What makes a nanobody a better binder for heat shock regulatory protein F33.4?

The target is heat shock regulatory protein F33.4 from Betaproteobacteria, possibly just one domain of it.

Target sequence: MHVLDARARARLQNEDLQSALAGLDPRSRRIVEARWLIHEKPATLHDLGEEFGVSAERIRQVEVKAIQRMRASLMPLAATS

Starting nanobody, numbered straight along the chain: QVQLVESGGGLVQPGGSLRLSCAASGFTSSLIEMNWYRQVPGQGLEWVTSIFWFGAARYADSVKGRFTVSRDNPKSTVSLQMNSLKPEDTGVYYCMAKDLYSGDERHWGQGTQVTVSS

Backbone model:
């Protein structure tokens, strides 16, 4: 039964998302913001690789970990799905 | 063969409501951010709202308080409830899916027309 979990997740507030972002290290926060939170001209993996002096694959790995950390900080322990 | 199919568009008077749906299929991951964009004639695509697979949602300032995005993960659908519609909300509404693991790849639906007019 996932009805309560879906409804609780659909009601997350923008303030909670901003707090989760604030919990990331500066590089991870920049990557998430540029690729997931700025919607008109999101950065590519290559763009951020150039910005940080690392490969596009390294940026991809960092963003995956960053998003999962944000998810963990936003979710009650029982609501993992 | 990822597919996204929007539905629910139509003609509605100012102040009215519509509910859009996006049915998703063919994804191999459940870690999908779903997005709504709209195309106003003569302008570029405008971001409307996004929702992560874990339920965190964000809205453009122009729709905040009037639109609500929700998702039903067991049914692989996302919905956009649009209330208090205005003529400037007129456009073609597209859903877009972004998989956490797919890098820069994005999947778009074909769009559904929303017209807000007297």
């Amino acid at each position: 039964m996932h009805v309560l979990d879906a409804r609780a997740r659909a009601r997350l507030q923008n303030e909670d998302l901003q707090s989760a972002l604030a919990g990331l290290d500066p590089r991870s926060r920049r990557i998430v913001e540029a690729r997931w939170l700025i919607h008109e001209k999101p950065a590519t993996l290559h763009d951020l690789g150039e910005e940080f002096g690392v490969s596009a694959e390294r940026i991809r790995q960092v963003e995956v970990k960053a998003i999962q950390r944000m998810r963990a900080s936003l979710m009650p322990l029982a609501a993992t799905s | 063969q990822v597919q996204l199919v929007e539905s629910g568009g139509g003609l509605v008077q100012p102040g009215g409501s519509l509910r859009l749906s996006c049915a998703a299929s063919g994804f191999t991951s459940s870690l999908i951010e779903m997005n709504w964009y709209r195309q106003v004639p003569g302008q570029g695509l405008e971001w409307v709202t996004s929702i992560f697979w874990f339920g965190a949602a964000r809205y453009a300032d122009s729709v905040k308080g009037r639109f609500t995005v929700s998702r039903d993960n067991p049914k692989s659908t996302v919905s956009l409830q649009m209330n208090s519609l205005k003529p400037e909300d007129t456009g073609v509404y597209y859903c877009m899916a972004k998989d956490l693991y797919s890098g820069d790849e994005r999947h778009w639906g074909q769009g559904t027309q929303v017209t807000v007019s007297s």

Every structure and every change in binding described here was computed, not measured at the bench.

Trial 1 is the substitution glycine 103 to aspartate, in CDR3. It yields a binder predicted to grip the target far less firmly than the parent, so the parent stays. Glycine 103 uses its backbone to hydrogen-bond the target's Arg35. The aspartate variant has no reliably modelled position, so its contacts can't be read. One possible reason is that glycine has no side chain, and anything larger may crowd this spot.

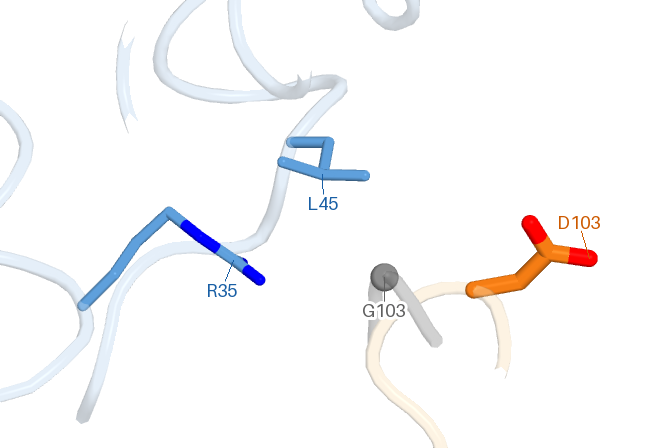
Glycine 103 (gray) to aspartate (orange), laid onto the earlier design's pose, with the target's Arg35 and Leu45 in blue. The close-ups each come from a single predicted structure, whose polar contacts are dashed; the text goes by what most predictions agree on, which may be fewer bonds.

Trial 2 is serine 102 to glycine, one position earlier in CDR3. The substitution is predicted to make the nanobody bind the target better, and glycine 102 is carried into the new parent. Neither residue has a lasting contact with the target, so the contacts don't explain the gain. Glycine is more flexible than serine, which might help the loop settle, but that is a guess.

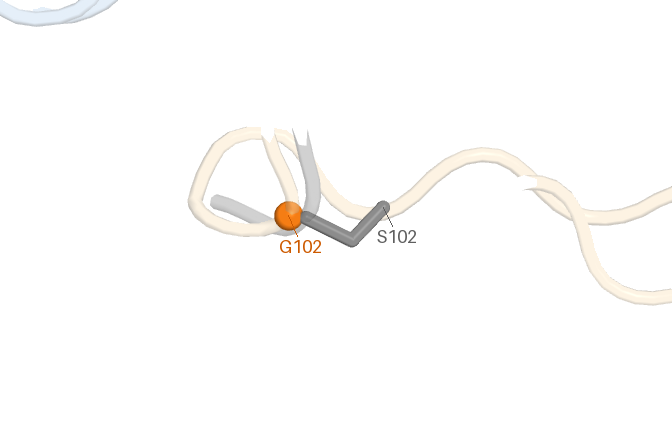
Serine 102 to glycine, with no target residue close enough to be drawn.

Trial 3 is tryptophan 53 to aspartate, in CDR2. With it applied, binding to the target is presumably enhanced, and aspartate 53 joins the parent. The tryptophan lies against the target's Ile67, while the aspartate forms a salt bridge with the target's Arg71. Around it, binder Ile32 now packs against Trp36 and Ile67, and Ala56 against Leu17, though Leu100 loses Trp36. Pairing opposite charges at Arg71 probably contributes.

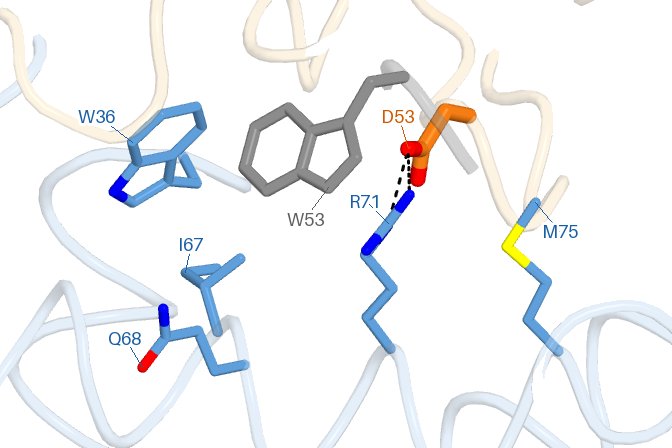
Tryptophan 53 to aspartate, with the target's Trp36, Ile67, Gln68, Arg71 and Met75.

Trial 4 is aspartate 104 to tyrosine, in CDR3. The resulting interface is predicted to be far less stable, and the parent is kept. Aspartate 104 makes a salt bridge with the target's Arg35, hydrogen-bonds the backbone of Leu45 and touches Thr44. Tyrosine turns instead to Arg60 and Glu63, with a hydrogen bond to the latter. Glycine 103's bond to Arg35 disappears too. Tyrosine has no negative charge to offer Arg35, which likely matters.

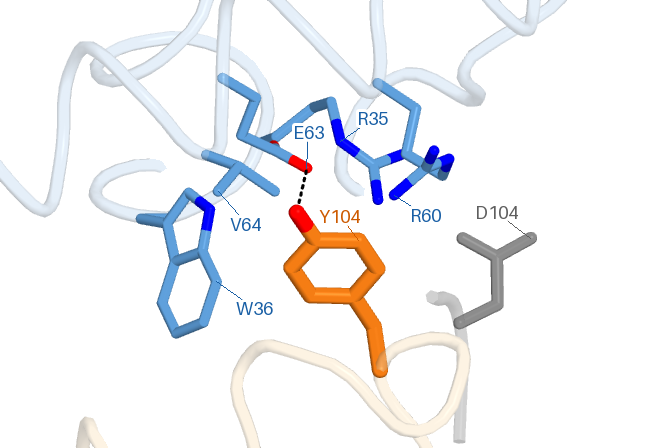
Aspartate 104 to tyrosine, the old binder laid onto the new pose, with the target's Arg35, Trp36, Arg60, Glu63 and Val64.

Trial 5 combines three CDR3 substitutions: leucine 100 to alanine, tyrosine 101 to histidine and arginine 106 to isoleucine. Together they yield a binder that, by prediction, grips the target far less firmly than the parent, which remains in place. In the parent, Leu100 packs against the target's Val64, Ile67 and Gln68, Tyr101 covers Val64 and hydrogen-bonds Gln68, and Arg106 only grazes Pro42. None of the replacements has a trustworthy modelled position. Lost greasy surface at 100 is a plausible factor, but the three can't be separated.

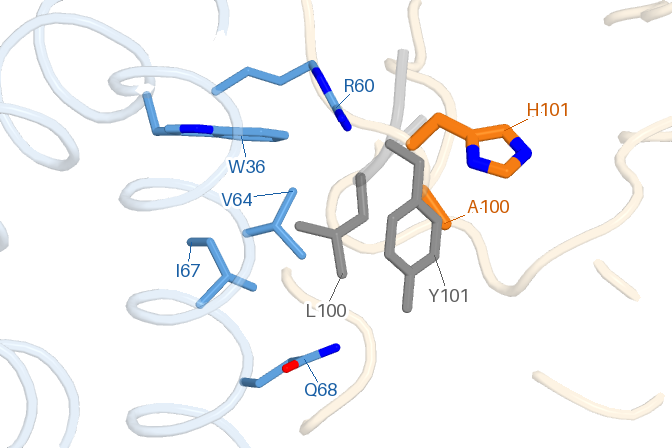
Leucine 100 to alanine and tyrosine 101 to histidine, with the target's Trp36, Arg60, Val64, Ile67 and Gln68.

Trial 6 changes phenylalanine 52 to tryptophan in CDR2, and lysine 98 to arginine and glycine 103 to serine in CDR3. The set is predicted to make the nanobody bind the target much worse, and none of it is kept. Tryptophan 52 actually reaches more of the target, adding Ile67 and Met70 to Trp36, though it leaves Leu37. Arginine 98 keeps lysine's hydrogen bond to the backbone of Arg35 but now sits near that residue's like charge, a possible cost. Serine 103 keeps the backbone bond to Arg35. Which substitution does the harm is unresolved.

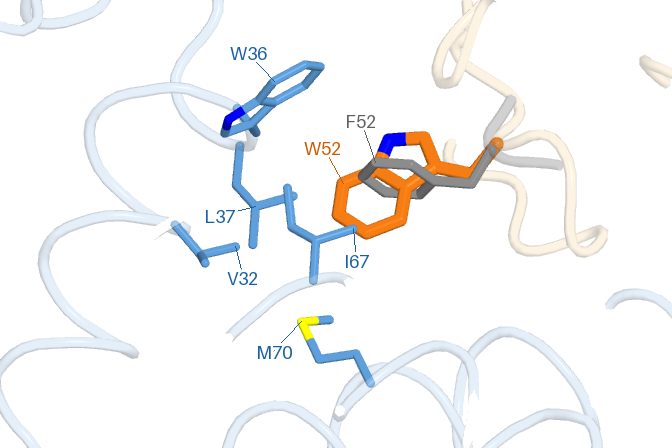
Phenylalanine 52 to tryptophan, with the target's Val32, Trp36, Leu37, Ile67 and Met70.

Trial 7 changes leucine 31 to isoleucine and glutamate 33 to glutamine in CDR1, along with phenylalanine 52 to tryptophan in CDR2. With all three applied, binding to the target is presumably enhanced, and all three enter the parent. Glutamine 33 still packs against the target's Trp36 and adds a hydrogen bond to its backbone. Tryptophan 52 spreads over Leu17, Trp36, Ile67 and Met70. Residue 31 has no lasting contact either way. The whole pose shifts, so credit can't be divided, but the larger aromatic surface at 52 may well help.

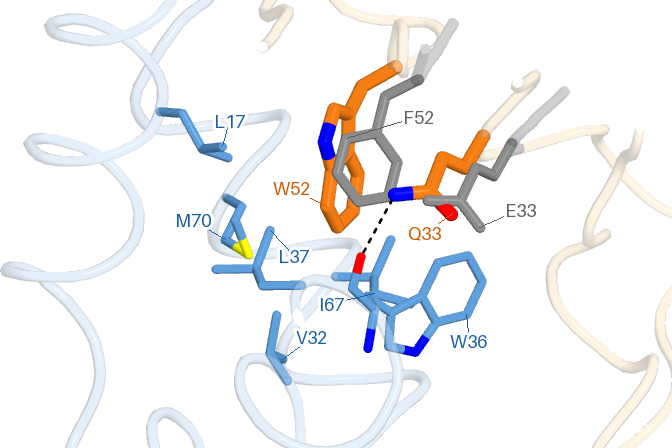
Phenylalanine 52 to tryptophan and glutamate 33 to glutamine, with the target's Leu17, Val32, Trp36, Leu37, Ile67 and Met70.

Trial 8 is lysine 98 to tyrosine, in CDR3. The interface after this substitution is predicted to be far less stable, and the parent stands. Lysine 98 hydrogen-bonds the backbone of the target's Arg35 and packs against Trp36. Tyrosine bonds to Arg35 itself and covers both residues, so the local contacts look respectable. Farther off, Phe54 loses Met70 and Gly55 loses its backbone bond to Gln13. Perhaps tyrosine's rigid ring suits this spot less than lysine's flexible chain.

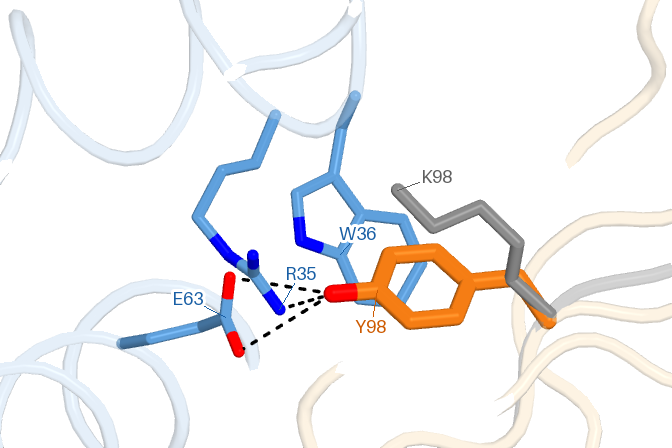
Lysine 98 to tyrosine, with the target's Arg35, Trp36 and Glu63.

Trial 9 is tryptophan 52 to leucine, in CDR2. It yields a binder predicted to grip the target less firmly than the parent, which is retained. Tryptophan's contacts with the target's Leu17, Trp36, Ile67 and Met70 all vanish, and leucine manages only a marginal touch on Leu37. The likely reason is size: leucine is too small to cover the same patch.

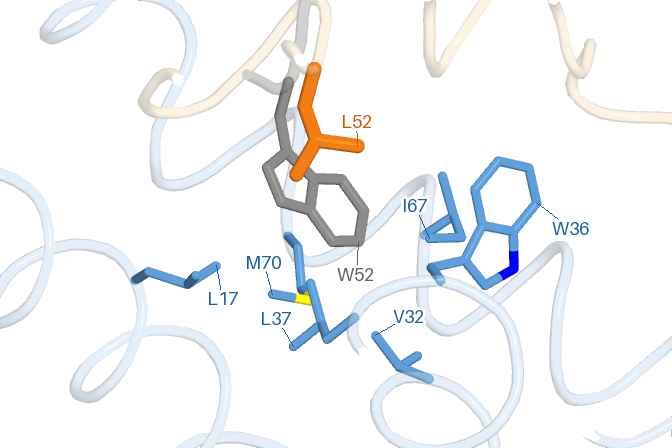
Tryptophan 52 to leucine, with the target's Leu17, Val32, Trp36, Leu37, Ile67 and Met70.

Trial 10 is serine 50 to aspartate, at the edge of CDR2. The substitution is predicted to make the nanobody bind the target worse, so serine stays. Both residues make only slight contact with the target's His39. The visible losses are elsewhere: Tyr37's hydrogen bond to the backbone of His39, Phe54's contact with Met70 and Gly55's bond to Gln13. Why a negative charge here would cause them isn't clear from the contacts.

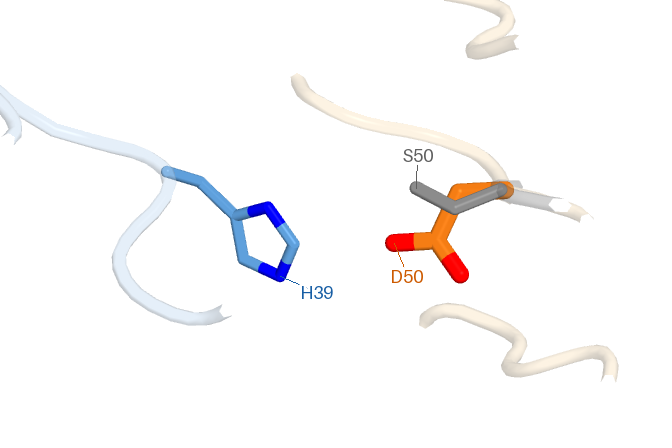
Serine 50 to aspartate, with the target's His39.

Trial 11 makes three CDR2 substitutions: aspartate 53 to proline, glycine 55 to leucine and tyrosine 59 to proline. With them applied, binding to the target is presumably reduced, and the parent is unchanged. The salt bridge to Arg71 goes, as do the bonds from Gly55 and Tyr59 to Gln13. Leucine 55 gains packing on Leu17 and Leu74, but the pose shifts and Ile32 leaves Trp36 and Ile67. Proline can offer neither charge nor a side-chain hydrogen bond, a likely part of the loss, though the shares are unknown.

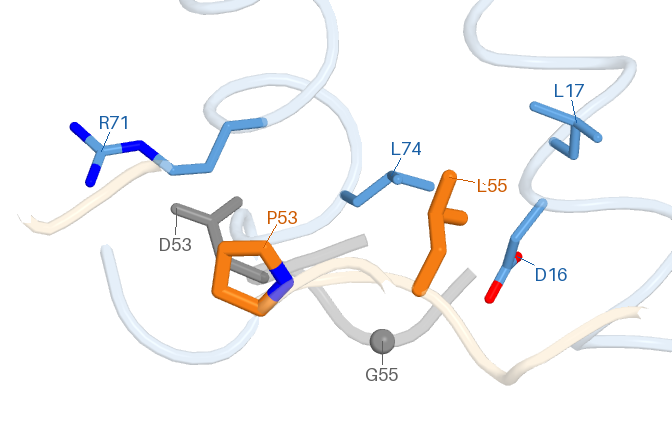
Glycine 55 to leucine and aspartate 53 to proline, with the target's Asp16, Leu17, Arg71 and Leu74.

Trial 12 is leucine 100 to tyrosine, in CDR3. The interface is predicted to be far less stable, and leucine is kept. Leucine 100 nestles against the target's Val64 and Ile67. Tyrosine keeps Val64 and gains a hydrogen bond to Gln68, but loses Ile67, and neighboring Tyr101 loses Val64. A compact greasy side chain probably suits this patch better than a bulkier one with a polar end.

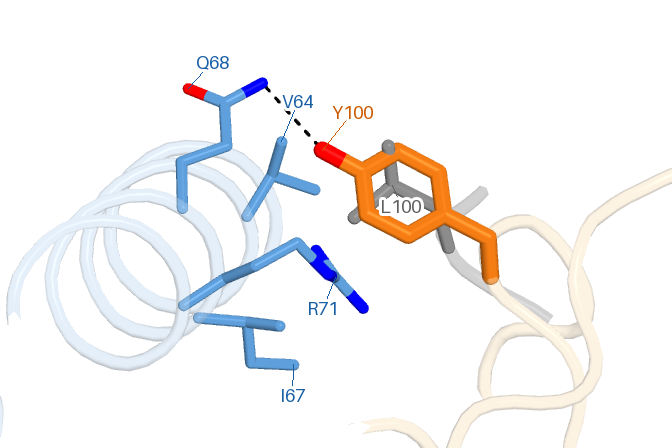
Leucine 100 to tyrosine, with the target's Val64, Ile67, Gln68 and Arg71.

Trial 13 combines aspartate 53 to leucine in CDR2 with glycine 103 to proline and aspartate 104 to lysine in CDR3. The trio yields a binder predicted to grip the target far less firmly than the parent, which carries on. Leucine 53 packs against Arg71 and Met75 but forms no salt bridge. Proline 103 and lysine 104 have no lasting contacts, and Glu105 picks up a salt bridge with Arg35. Lysine carries the same charge as Arg35, a probable handicap, but the effects remain mixed.

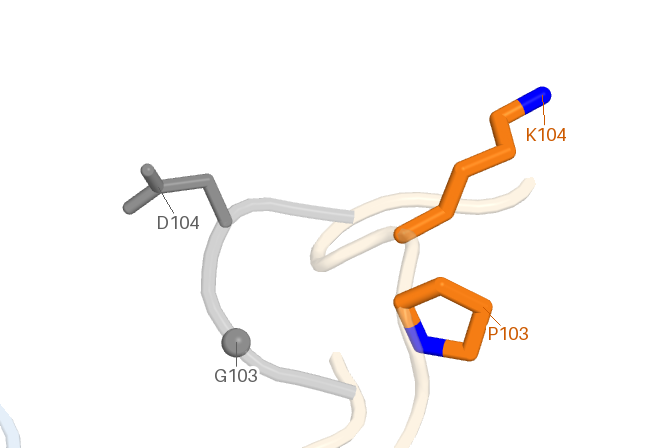
Aspartate 104 to lysine and glycine 103 to proline, the old binder laid onto the new pose, with no target residue close enough to be drawn.

Trial 14 is serine 30 to glycine, in CDR1. The substitution is predicted to make the nanobody bind the target worse, and serine remains. Serine 30 has a faint contact with the target's Arg71, and glycine, lacking a side chain, has none. Tyr101 gains a hydrogen bond to Gln68 while Gly55 loses its bond to Gln13. These small changes only partly account for the result.

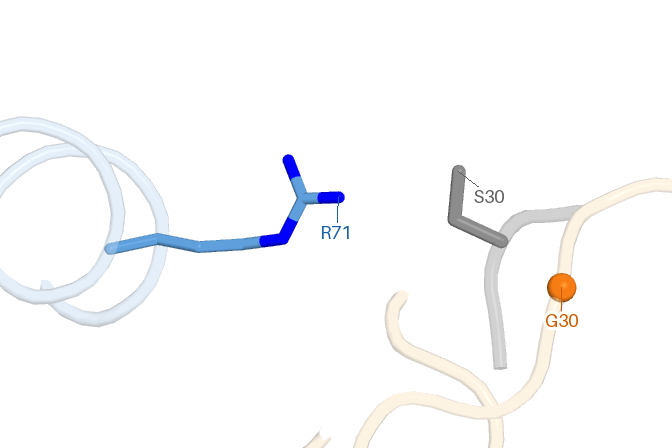
Serine 30 to glycine, with the target's Arg71.

Trial 15 is aspartate 53 to tyrosine, in CDR2. With it applied, binding to the target is presumably reduced, and aspartate is kept. Tyrosine makes no lasting contact where aspartate had its salt bridge to Arg71. Ser29 gains a backbone bond to Arg71, but Phe54 loses Met70 and Arg58 loses Leu17. This single substitution supports the inference that negative charge is useful here.

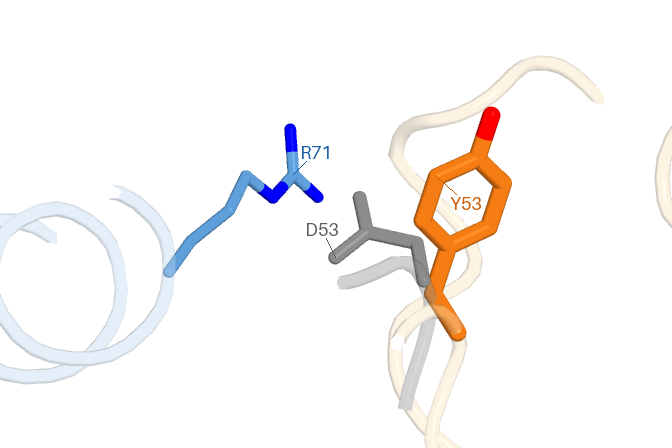
Aspartate 53 to tyrosine, with the target's Arg71.

Trial 16 is arginine 106 to alanine, late in CDR3. The interface is plausibly less stable than the parent's, so arginine stays. Arginine 106 packs against the target's Pro42, and alanine is probably too short to do so. Phe54 also loses Met70, while Tyr101 gains a hydrogen bond to Gln68.

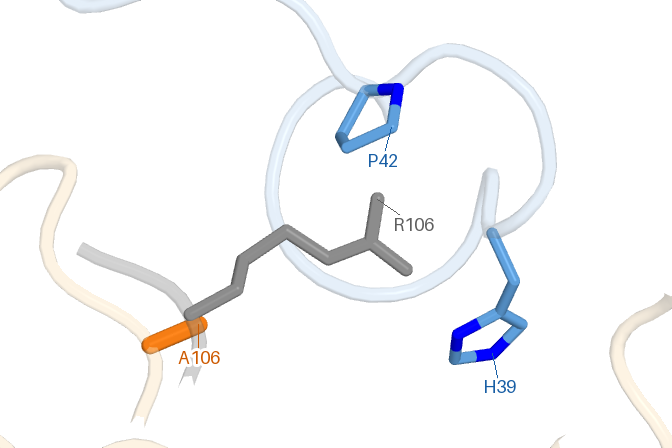
Arginine 106 to alanine, with the target's His39 and Pro42.

The best design overall is therefore the one from trial 7, carrying glycine 102, aspartate 53, isoleucine 31, glutamine 33 and tryptophan 52. It is predicted to bind far better than the starting nanobody.

Final nanobody: QVQLVESGGGLVQPGGSLRLSCAASGFTSSIIQMNWYRQVPGQGLEWVTSIWDFGAARYADSVKGRFTVSRDNPKSTVSLQMNSLKPEDTGVYYCMAKDLYGGDERHWGQGTQVTVSS

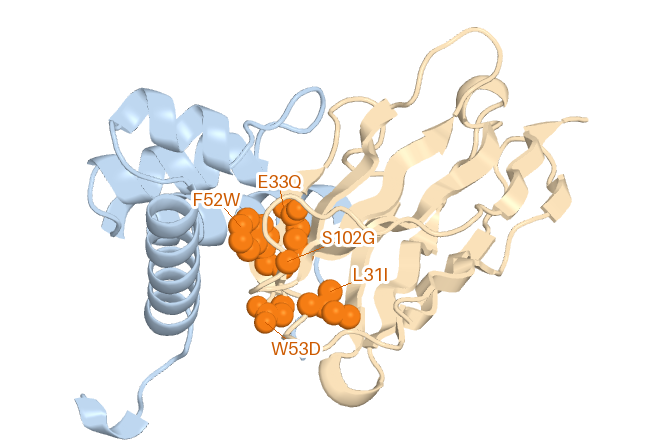
The whole final complex, target in pale blue and nanobody in pale orange, with side chains that differ from the start as orange spheres.

What does this target want from a binder? The predictions favor a broad aromatic at 52 to cover Trp36, Ile67 and Met70; leucine there does worse, while the advantage over phenylalanine was only seen alongside other changes. At 53 they favor a negative charge facing Arg71, and tryptophan and tyrosine both fall short on their own. At 100, keep leucine against Val64 and Ile67, and avoid tyrosine. At 104, keep aspartate for Arg35 and Leu45; tyrosine does far worse, and lysine was part of a failing set. Glycine is the safest choice at 103, since aspartate alone does far worse and serine and proline appeared only in losing combinations. Lysine at 98 is preferred to tyrosine, with arginine unresolved. Glutamine at 33 looks promising for Trp36 but was never tested alone. Finally, leave serine at 30 and 50 and arginine at 106, and remember that glycine 102 helps for reasons the contacts don't show.